# Reading a minibinder's interface with RsfS

The starting design is a helical minibinder of 89 residues, set against the ribosomal silencing factor RsfS from Verrucomicrobiota. All structures and binding effects here come from computation, and none has been measured.

Target sequence: MGPEAEIVMSEDQTEKMLRSCCEALNSKKAEDIKILKMGDMCSIADYFIIATGTSQPHLKALNRSLEASLKDIGAELLGKERYRPSDWAVTDAIDVVIHVFSREAREFYALESLWKDAESLDVSQFLNQEDAVSSEA

Starting design: NKLTEKEKKEIAAAFAKDIARKLAENIKKALGNEDADEVAKEYLDGVEEMLKLSKEDALAFIESTKNSKIALALKMTYFFYLKKLYMLN

Computed backbone of the complex, before any changes:
């Protein structure tokens, strides 16, 4: 399931970003990580990652872990958005856009419902073997 | 040719409105009832208003929206608008 997976993505850098984000979220125990391949529905982003935090400090830890991990691989961030109340955060890494919700906001908005036809990828594809035990969060 | 700031905003707004029309159809499918057309219309009217405002006022407009599906769709539409605007720079 690690980087030796036989998926040949024309954009190995995008796969590296997905892995970095999933590892960051998983290492901080994010809940319900979902990956949507945007396809034709969004021409300016290839993937959404959606995850849930359980408290305000947890949301903050998740967002900081994402930023640090993306910085470590040299990814550029276009920006960050925080929607009020502060329980939905968006980190824009150009081809990959990460949404971190509180549980309540995740259920209230149900972001996935706007893209029901989008392909969902299993988060385990993007975790190395050391992280696989934690990917079930 | 170089794009002026006005031209960039017009292109980004057109892009966002195109996405909004697609999301309006998804809202109608998700609701599947007699109110679906009215909800989709309220959303699209909100997009037209929102894109005329400053960022701060647009975000306040979105936060004043009570319908969760409309609020979500407006937030995503505004996110795509800003992202497209950035990509034109």
């Amino acid at each position: 399931m690690g980087p030796e997976a036989e998926i040949v993505m024309s954009e190995d850098q995008t796969e590296k970003m997905l892995r970095s984000c999933c590892e960051a979220l998983n290492s901080k125990k994010a809940e319900d990580i979902k990956i949507l391949k945007m396809g034709d529905m969004c021409s300016i982003a290839d993937y959404f990652i959606i995850a849930t935090g359980t408290s305000q400090p947890h949301l903050k830890a998740l967002n900081r872990s994402l930023e640090a991990s993306l910085k470590d691989i040299g990814a550029e961030l276009l920006g960050k958005e925080r929607y009020r109340p502060s329980d939905w955060a968006v980190t824009d890494a150009i081809d990959v856009v990460i949404h971190v919700f509180s549980r309540e906001a995740r259920e209230f908005y149900a972001l996935e419902s706007l893209w029901k036809d989008a392909e969902s990828l299993d988060v385990s594809q993007f975790l190395n073997q050391e992280d696989a035990v934690s990917s079930e969060a | 040719n170089k794009l002026t700031e006005k031209e960039k905003k017009e292109i980004a707004a057109a892009f966002a409105k195109d996405i909004a029309r697609k999301l309006a159809e998804n809202i109608k499918k998700a609701l599947g009832n007699e109110d679906a057309d009215e909800v989709a219309k309220e959303y699209l009217d909100g997009v037209e208003e929102m894109l005329k405002l400053s960022k701060e006022d647009a975000l306040a407009f979105i936060e004043s929206t009570k319908n969760s599906k409309i609020a979500l769709a407006l937030k995503m539409t505004y996110f795509f608008y800003l992202k497209k605007l950035y990509m034109l720079n």

Binder helix 4 lies across the target's sheet and its neighbouring loops and helices, presenting Leu72, Met76, Phe79 and Phe80 to a largely hydrophobic surface. Helix 1 touches target Ile44, Leu114 and Trp115, while helix 3 reaches target Glu81 and Tyr83. Each design mutates the incumbent, the best binder so far, and is compared with it.

## Helix 4 and the target's sheet

Design 1 changes methionine 76 to aspartate. The methionine sits among target Phe48, Trp88, His99, Leu111 and Trp115. What happens to binding?

Result: Predicted binding gets far weaker. No reliable pose emerges, probably because burying a short, charged side chain among these rings and nonpolar groups is costly.

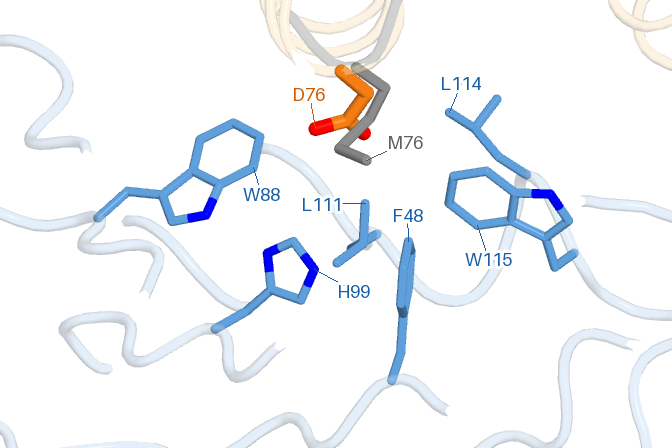
Methionine 76 to aspartate, laid onto the earlier pose, with the old side chain gray, the new one orange, and target residues including Phe48, Trp88 and Trp115 blue. These views use one predicted model apiece and draw its polar contacts as dashes; a bond that most other predictions lack is treated as absent in the text.

Design 2 changes phenylalanine 80 to histidine and tyrosine 86 to threonine. The former rests against target Cys42, Ile44, Phe48 and Trp115, the latter against target Leu78. On a budget that covers only improvements, does this pair qualify?

Result: It doesn't; computed binding goes down. His80 only grazes target Cys42 and Ile44, and Thr86 hardly reaches target Leu78. Lost hydrophobic packing is the likely cause, though neither mutation is tested alone.

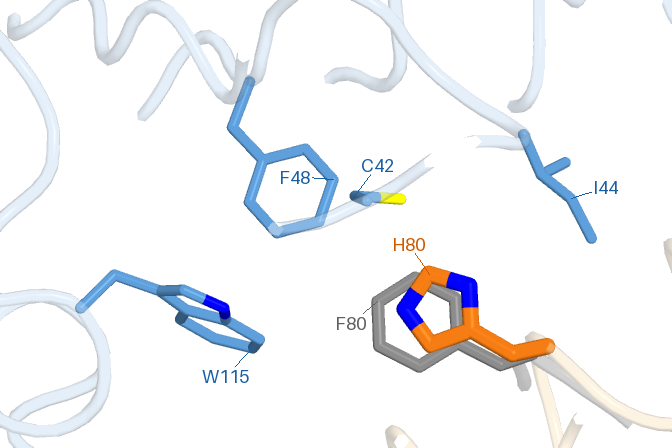
Phenylalanine 80 to histidine, beside target Cys42, Ile44, Phe48 and Trp115.

Design 3 changes lysine 83 to arginine. The lysine touches target Ile44 and Ala45, forms a salt bridge with target Asp92 and hydrogen-bonds to the target backbone at Ile94. Does the variant hold on as well as before?

Result: Yes, it is predicted to hold about as well. Arginine keeps both polar links and adds a hydrogen bond to the backbone of target Ile44, while binder Phe80 and Lys84 lose some packing. Either long, positive side chain seems suitable.

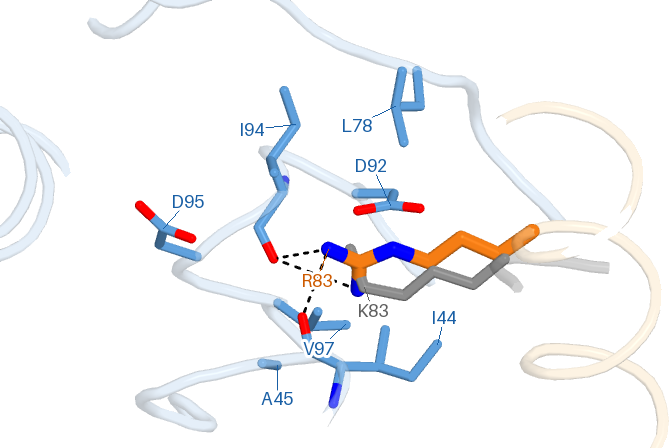
Lysine 83 to arginine, with target Ile44, Leu78, Asp92 and Ile94.

Design 4 changes leucine 72 to glutamate and phenylalanine 79 to tryptophan. The leucine contacts target Trp88, Tyr109, Leu111 and Leu114; the phenylalanine covers target Val90, Asp92 and Val97. Would binding get stronger?

Result: Yes, modelled binding is far stronger, and this design becomes the incumbent. Glu72 hydrogen-bonds to target Ser86 and the backbone of target Trp88. Trp79 keeps the old ring's partners and adds target Ile44.

The binder also shifts: its Ile19 meets target Leu114 and Trp115, and its Lys22 meets that same leucine, while its Leu23, Asn26 and Ser68 give up earlier contacts. The larger ring may favour this seating, but this comparison cannot separate the two mutations.

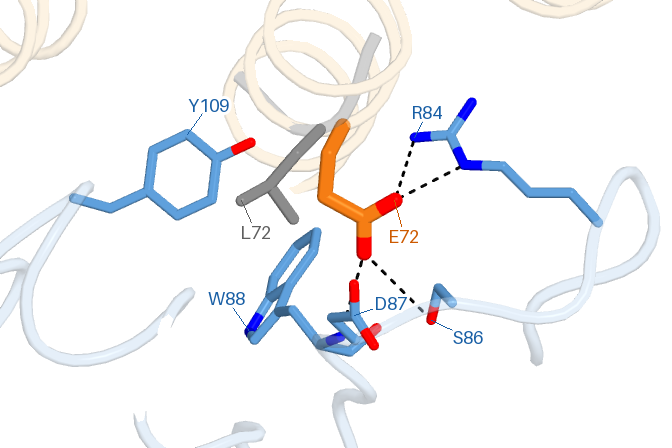
Leucine 72 to glutamate, with the old binder laid onto the new pose near target Ser86, Trp88 and Tyr109.

## Beside the target's loops

Design 5 changes phenylalanine 15 to leucine in helix 1, where the ring leans on target Ile44. Is complex formation favoured or disfavoured?

Result: Neither; the prediction is about the same. Leucine only brushes target Ile44, suggesting that the ring's contact contributes little.

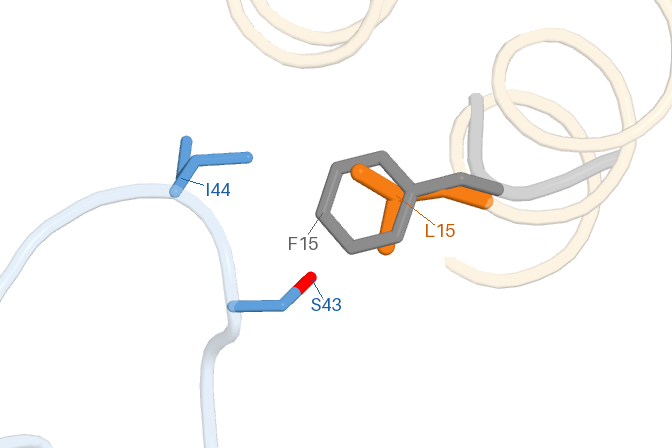
Phenylalanine 15 to leucine, near target Ser43 and Ile44.

Design 6 changes glutamate 63 to arginine in helix 3. The glutamate makes glancing contact with target Arg84. Would binding suffer?

Result: No, it is expected to hold steady. Arg63 finds no lasting partner and can probably point into solvent, away from the like charge. Elsewhere, binder Lys69 gains a salt bridge with target Glu104.

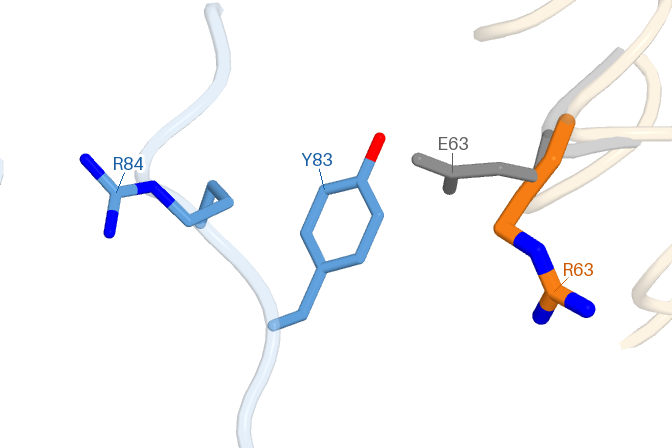
Glutamate 63 to arginine, with target Tyr83 and Arg84.

Design 7 changes alanine 71 to leucine, at a helix 4 position with no consistent target contact. What does this do to binding?

Result: Very little; predicted binding is roughly unchanged. Leucine also fails to engage the target, so its extra hydrophobic surface presumably goes unused.

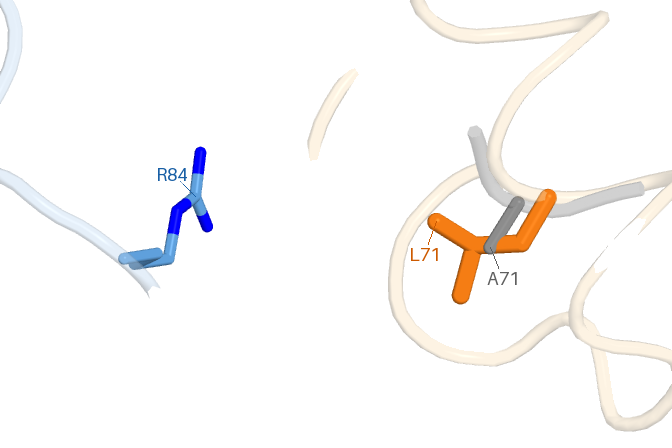
Alanine 71 to leucine, with target Arg84.

Design 8 changes leucine 59 to tryptophan and glutamate 72 to tryptophan. Leu59, in helix 3, has no stable target partner in this pose; Glu72 has its two hydrogen bonds and lies against target Trp88 and Tyr109. Does the pair earn a place in a budget reserved for improvements?

Result: It doesn't; computed binding is flat. Trp59 reaches target Glu81, and Trp72 spreads over target Ser86, Asp87, Trp88 and Tyr109. Added packing may offset the lost hydrogen bonds, or those bonds may be worth little.

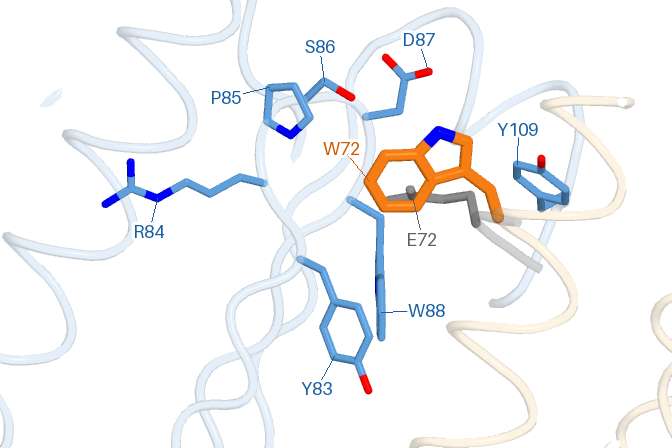
Glutamate 72 to tryptophan, beside target Ser86, Asp87, Trp88 and Tyr109.

## Around target Phe108 and Tyr109

Design 9 changes asparagine 26 to tryptophan and alanine 30 to valine, both in helix 1. The asparagine hydrogen-bonds to target Ser113 and the target backbone at Tyr109 and Ala110; the alanine touches target Phe108. Does the binder keep its grip?

Result: No, its predicted grip is far weaker. Trp26 bonds instead to the target backbone at Glu107 and Phe108, and Val30 stays on that phenylalanine. Binder Ile19 and Leu23 both lose target Leu114, suggesting that the added bulk unsettles helix 1.

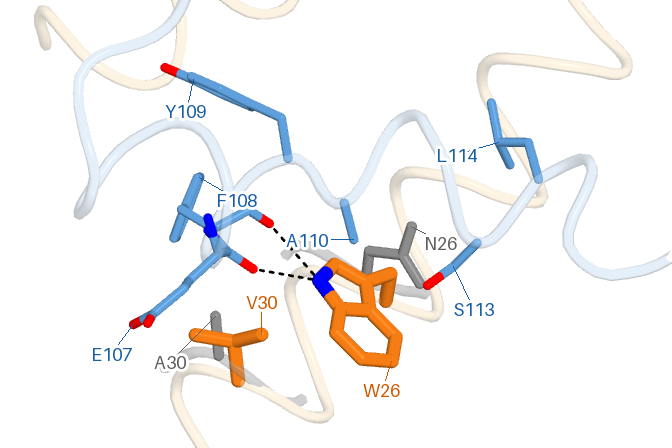
Asparagine 26 to tryptophan and alanine 30 to valine, near target Glu107, Phe108, Tyr109 and Ala110.

Design 10 changes glutamate 72 to valine, replacing the helix 4 side chain that engages target Ser86, Trp88 and Tyr109. Would this strengthen binding?

Result: No, modelled binding weakens greatly. Valine touches target Trp88, Tyr109, Leu111 and Leu114, and the binder slips toward its starting arrangement, losing the contacts gained by its Ile19 and Lys22. A short side chain branched near the backbone may support the incumbent's pose poorly, and valine is also a weak helix former.

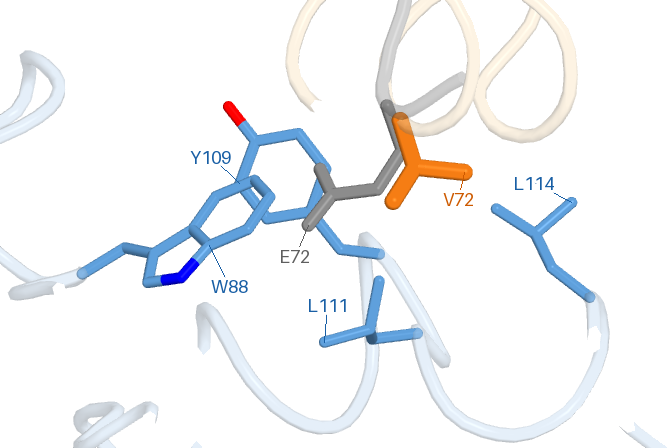
Glutamate 72 to valine, with the old binder laid onto the new pose beside target Trp88, Tyr109, Leu111 and Leu114.

Design 11 changes isoleucine 27 to valine in helix 1 and alanine 73 to asparagine in helix 4. The isoleucine meets target Phe108 and Tyr109, and the alanine just reaches that tyrosine. Does this favour or disfavour the complex?

Result: The complex is strongly disfavoured in the prediction. Val27 loses target Tyr109, Asn73 now presses on it, and binder Asn26 loses its bond to target Ser113. Trading a nonpolar neighbour of the ring for a polar one plausibly hurts, though each mutation's share is unknown.

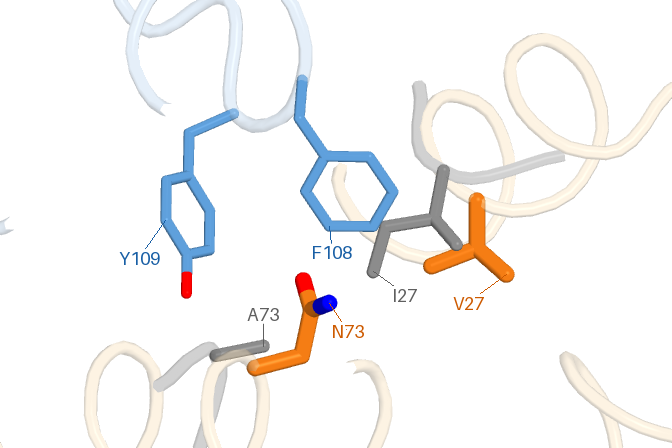
Isoleucine 27 to valine and alanine 73 to asparagine, around target Phe108 and Tyr109.

Design 12 changes asparagine 26 to methionine and alanine 30 to tyrosine. The asparagine bonds to target Tyr109, Ala110 and Ser113, while the alanine rests on target Phe108. Is there a cost to binding?

Result: Yes, binding is predicted to suffer. Met26 touches target Ala110 without any of the hydrogen bonds, and Tyr30 contacts target Glu107 and Phe108. The new packing probably cannot replace the amide's polar network, though the tyrosine may carry its own cost.

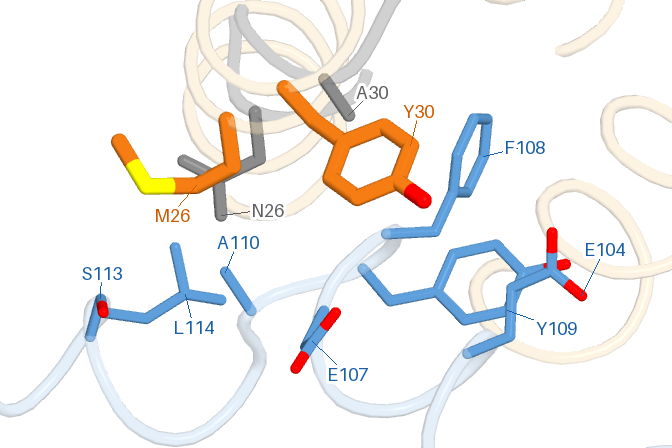
Asparagine 26 to methionine and alanine 30 to tyrosine, with target Glu107, Phe108, Ala110 and Ser113.

Design 13 changes glutamate 72 to leucine. The glutamate hydrogen-bonds to target Ser86 and Trp88 and also touches target Tyr109. How does binding respond?

Result: Predicted binding improves, and this design becomes the incumbent. Leu72 settles against target Asp87, Trp88 and Tyr109. It likely suits these rings by avoiding glutamate's buried charge, with more reach than valine and less bulk than tryptophan. Because this restores the starting residue, the large gain over the start can now be assigned to Trp79.

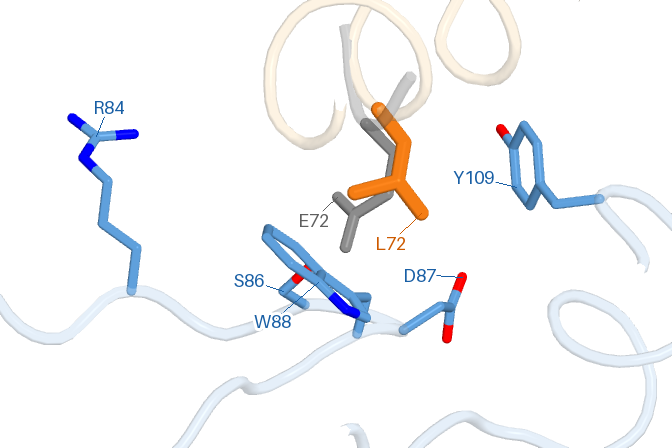
Glutamate 72 to leucine, beside target Asp87, Trp88 and Tyr109.

## Helices 1 and 4, from target Leu114 to Ile44

Design 14 changes leucine 23 to lysine in helix 1, where the leucine lies against target Leu114. If only stronger binders merit the expense, does this one qualify?

Result: It doesn't; computed binding drops sharply. Lys23 contacts target Tyr109 and bonds to its backbone, but binder Ile27, Leu72 and Trp79 each lose packing. The hydrogen bond apparently cannot repay placing a charge in this hydrophobic seam.

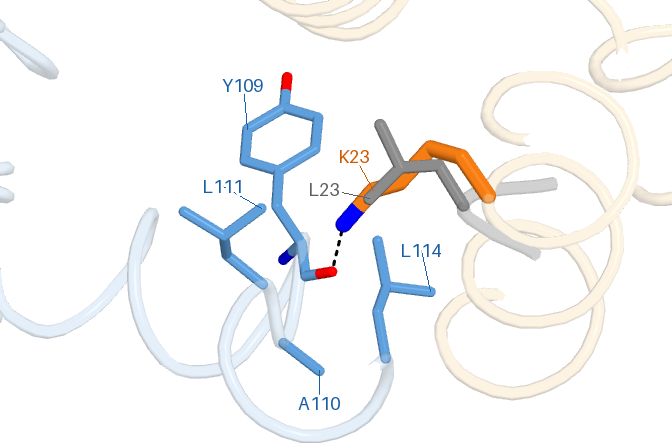
Leucine 23 to lysine, among target Tyr109, Ala110, Leu111 and Leu114.

Design 15 changes glutamate 48 to aspartate and lysine 84 to leucine. Glu48, in helix 2, has no regular target contact; Lys84, in helix 4, hydrogen-bonds to target Ser43 and touches target Ile44. Does the variant still hold the target as well?

Result: Yes, about as well, by prediction. Asp48 stays out of the interface and Leu84 keeps the contact with target Ile44, so the lysine's hydrogen bond appears dispensable.

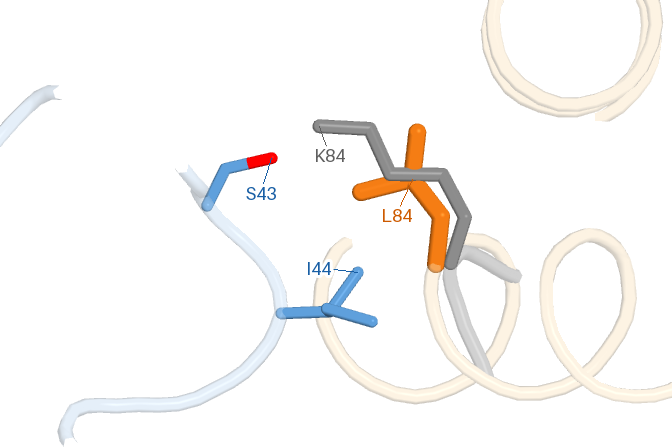
Lysine 84 to leucine, next to target Ser43 and Ile44.

Design 16 changes isoleucine 19 to asparagine. This helix 1 isoleucine nestles against target Leu114 and Trp115. Would the mutation tighten binding?

Result: No, modelled binding becomes much weaker. Asn19 only skims target Ser43, and the pose moves: binder Lys22 leaves target Leu114, and binder Asn26 swaps its backbone partners for that leucine. A nonpolar side chain at position 19 seems to hold helix 1 in register.

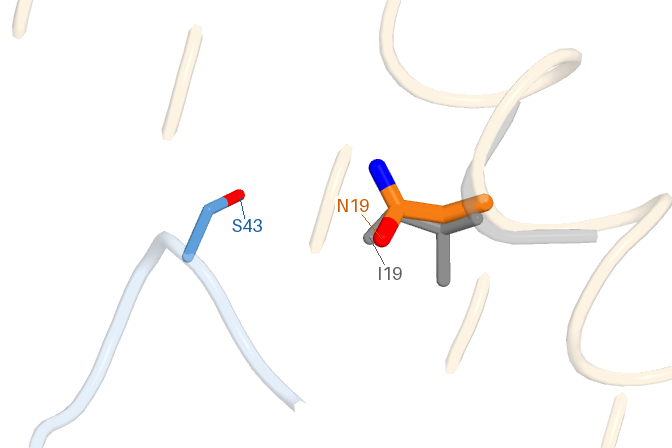
Isoleucine 19 to asparagine, with the old binder laid onto the new pose near target Ser43.

Design 17 changes lysine 22 to phenylalanine in helix 1 and lysine 69 to leucine in helix 4. Lys22 rests on target Leu114. Lys69 forms a salt bridge with target Glu104, touches target Phe108 and bonds through its own backbone to target Tyr109. Is association favoured or disfavoured?

Result: It is predicted to be heavily disfavoured. Phe22 covers target Ala110, Ser113 and Leu114, Leu69 keeps only target Phe108, and binder Asn26 loses its bonds to target Ala110 and Ser113. Crowding by the ring, loss of Lys69's polar links, or both could be responsible.

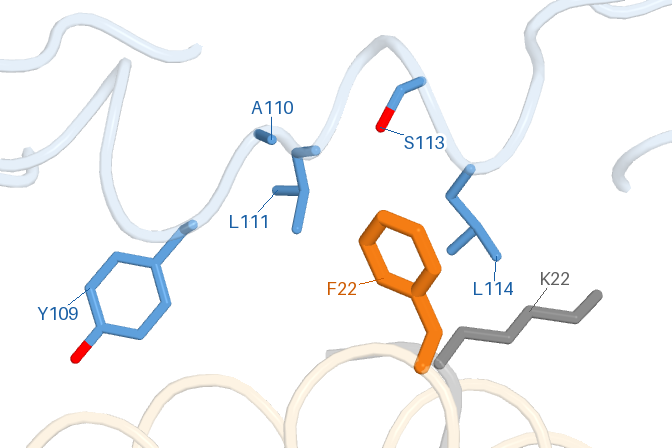
Lysine 22 to phenylalanine, beside target Ala110, Ser113 and Leu114.

Design 18 changes serine 68 to phenylalanine in helix 4, where the serine lightly touches target Tyr109. Would binding be harmed?

Result: No, computed binding holds steady. The ring makes equally faint contact, suggesting that there is room here but little to grip.

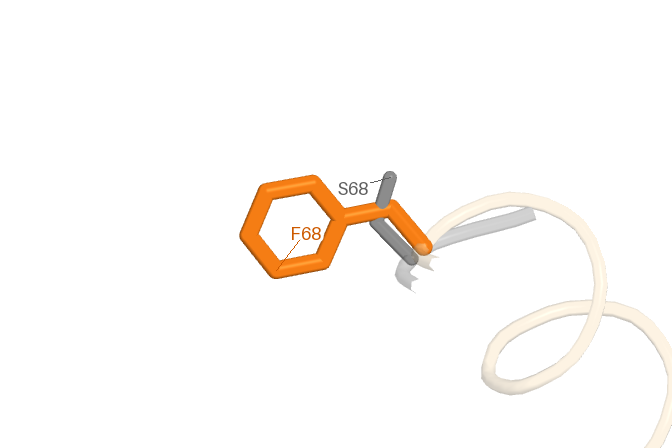
Serine 68 to phenylalanine, with no target residue close enough to draw.

Design 19 changes methionine 87 to asparagine, near the tip of helix 4, where the methionine contacts target Ile44. What becomes of binding?

Result: It stays roughly level in the prediction. Asn87 keeps that contact and hydrogen-bonds to the target backbone at Ser43 and Ile44. These bonds may simply replace ones otherwise made with water.

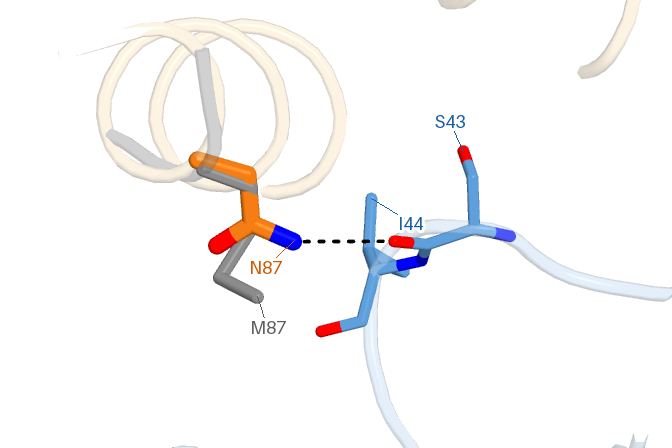
Methionine 87 to asparagine, with target Ser43 and Ile44.

## The whole interface

The best design overall is design 13. It differs from the start only by phenylalanine 79 to tryptophan, yet its predicted binding is far better, and its interface is modelled with confidence.

Final sequence: NKLTEKEKKEIAAAFAKDIARKLAENIKKALGNEDADEVAKEYLDGVEEMLKLSKEDALAFIESTKNSKIALALKMTYWFYLKKLYMLN

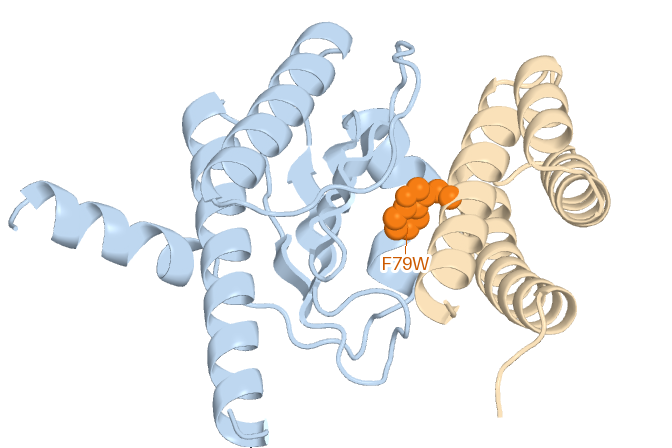
The final complex, with the target pale blue, the binder pale orange and the changed side chain, Trp79, as orange spheres.

The predictions favour a hydrophobic stripe along binder helix 4. Trp79 spans target Ile44, Trp88, Val90, Asp92, Val97 and His99, supported by the binder's nonpolar Met76 and probably Phe80. Leucine is the preferred residue among those tried at position 72. At position 83, lysine or arginine supplies a positive partner for target Asp92.

They also favour helix 1 seated against the target stretch from Phe108 to Trp115, with hydrophobic side chains at binder positions 19 and 23. Paired mutations suggest, less directly, keeping the binder's hydrogen-bonding Asn26, nonpolar Ile27, small Ala30 and Ala73, and Lys22 and Lys69.

Binder positions 15, 48, 59, 63, 68, 71, 84 and 87 accept the substitutions tried without predicted gain. The changes to avoid are charged or polar groups in the hydrophobic contacts at 19, 23 and 76, valine at 72, and bulky replacements that disturb the hydrogen bonds of binder Asn26.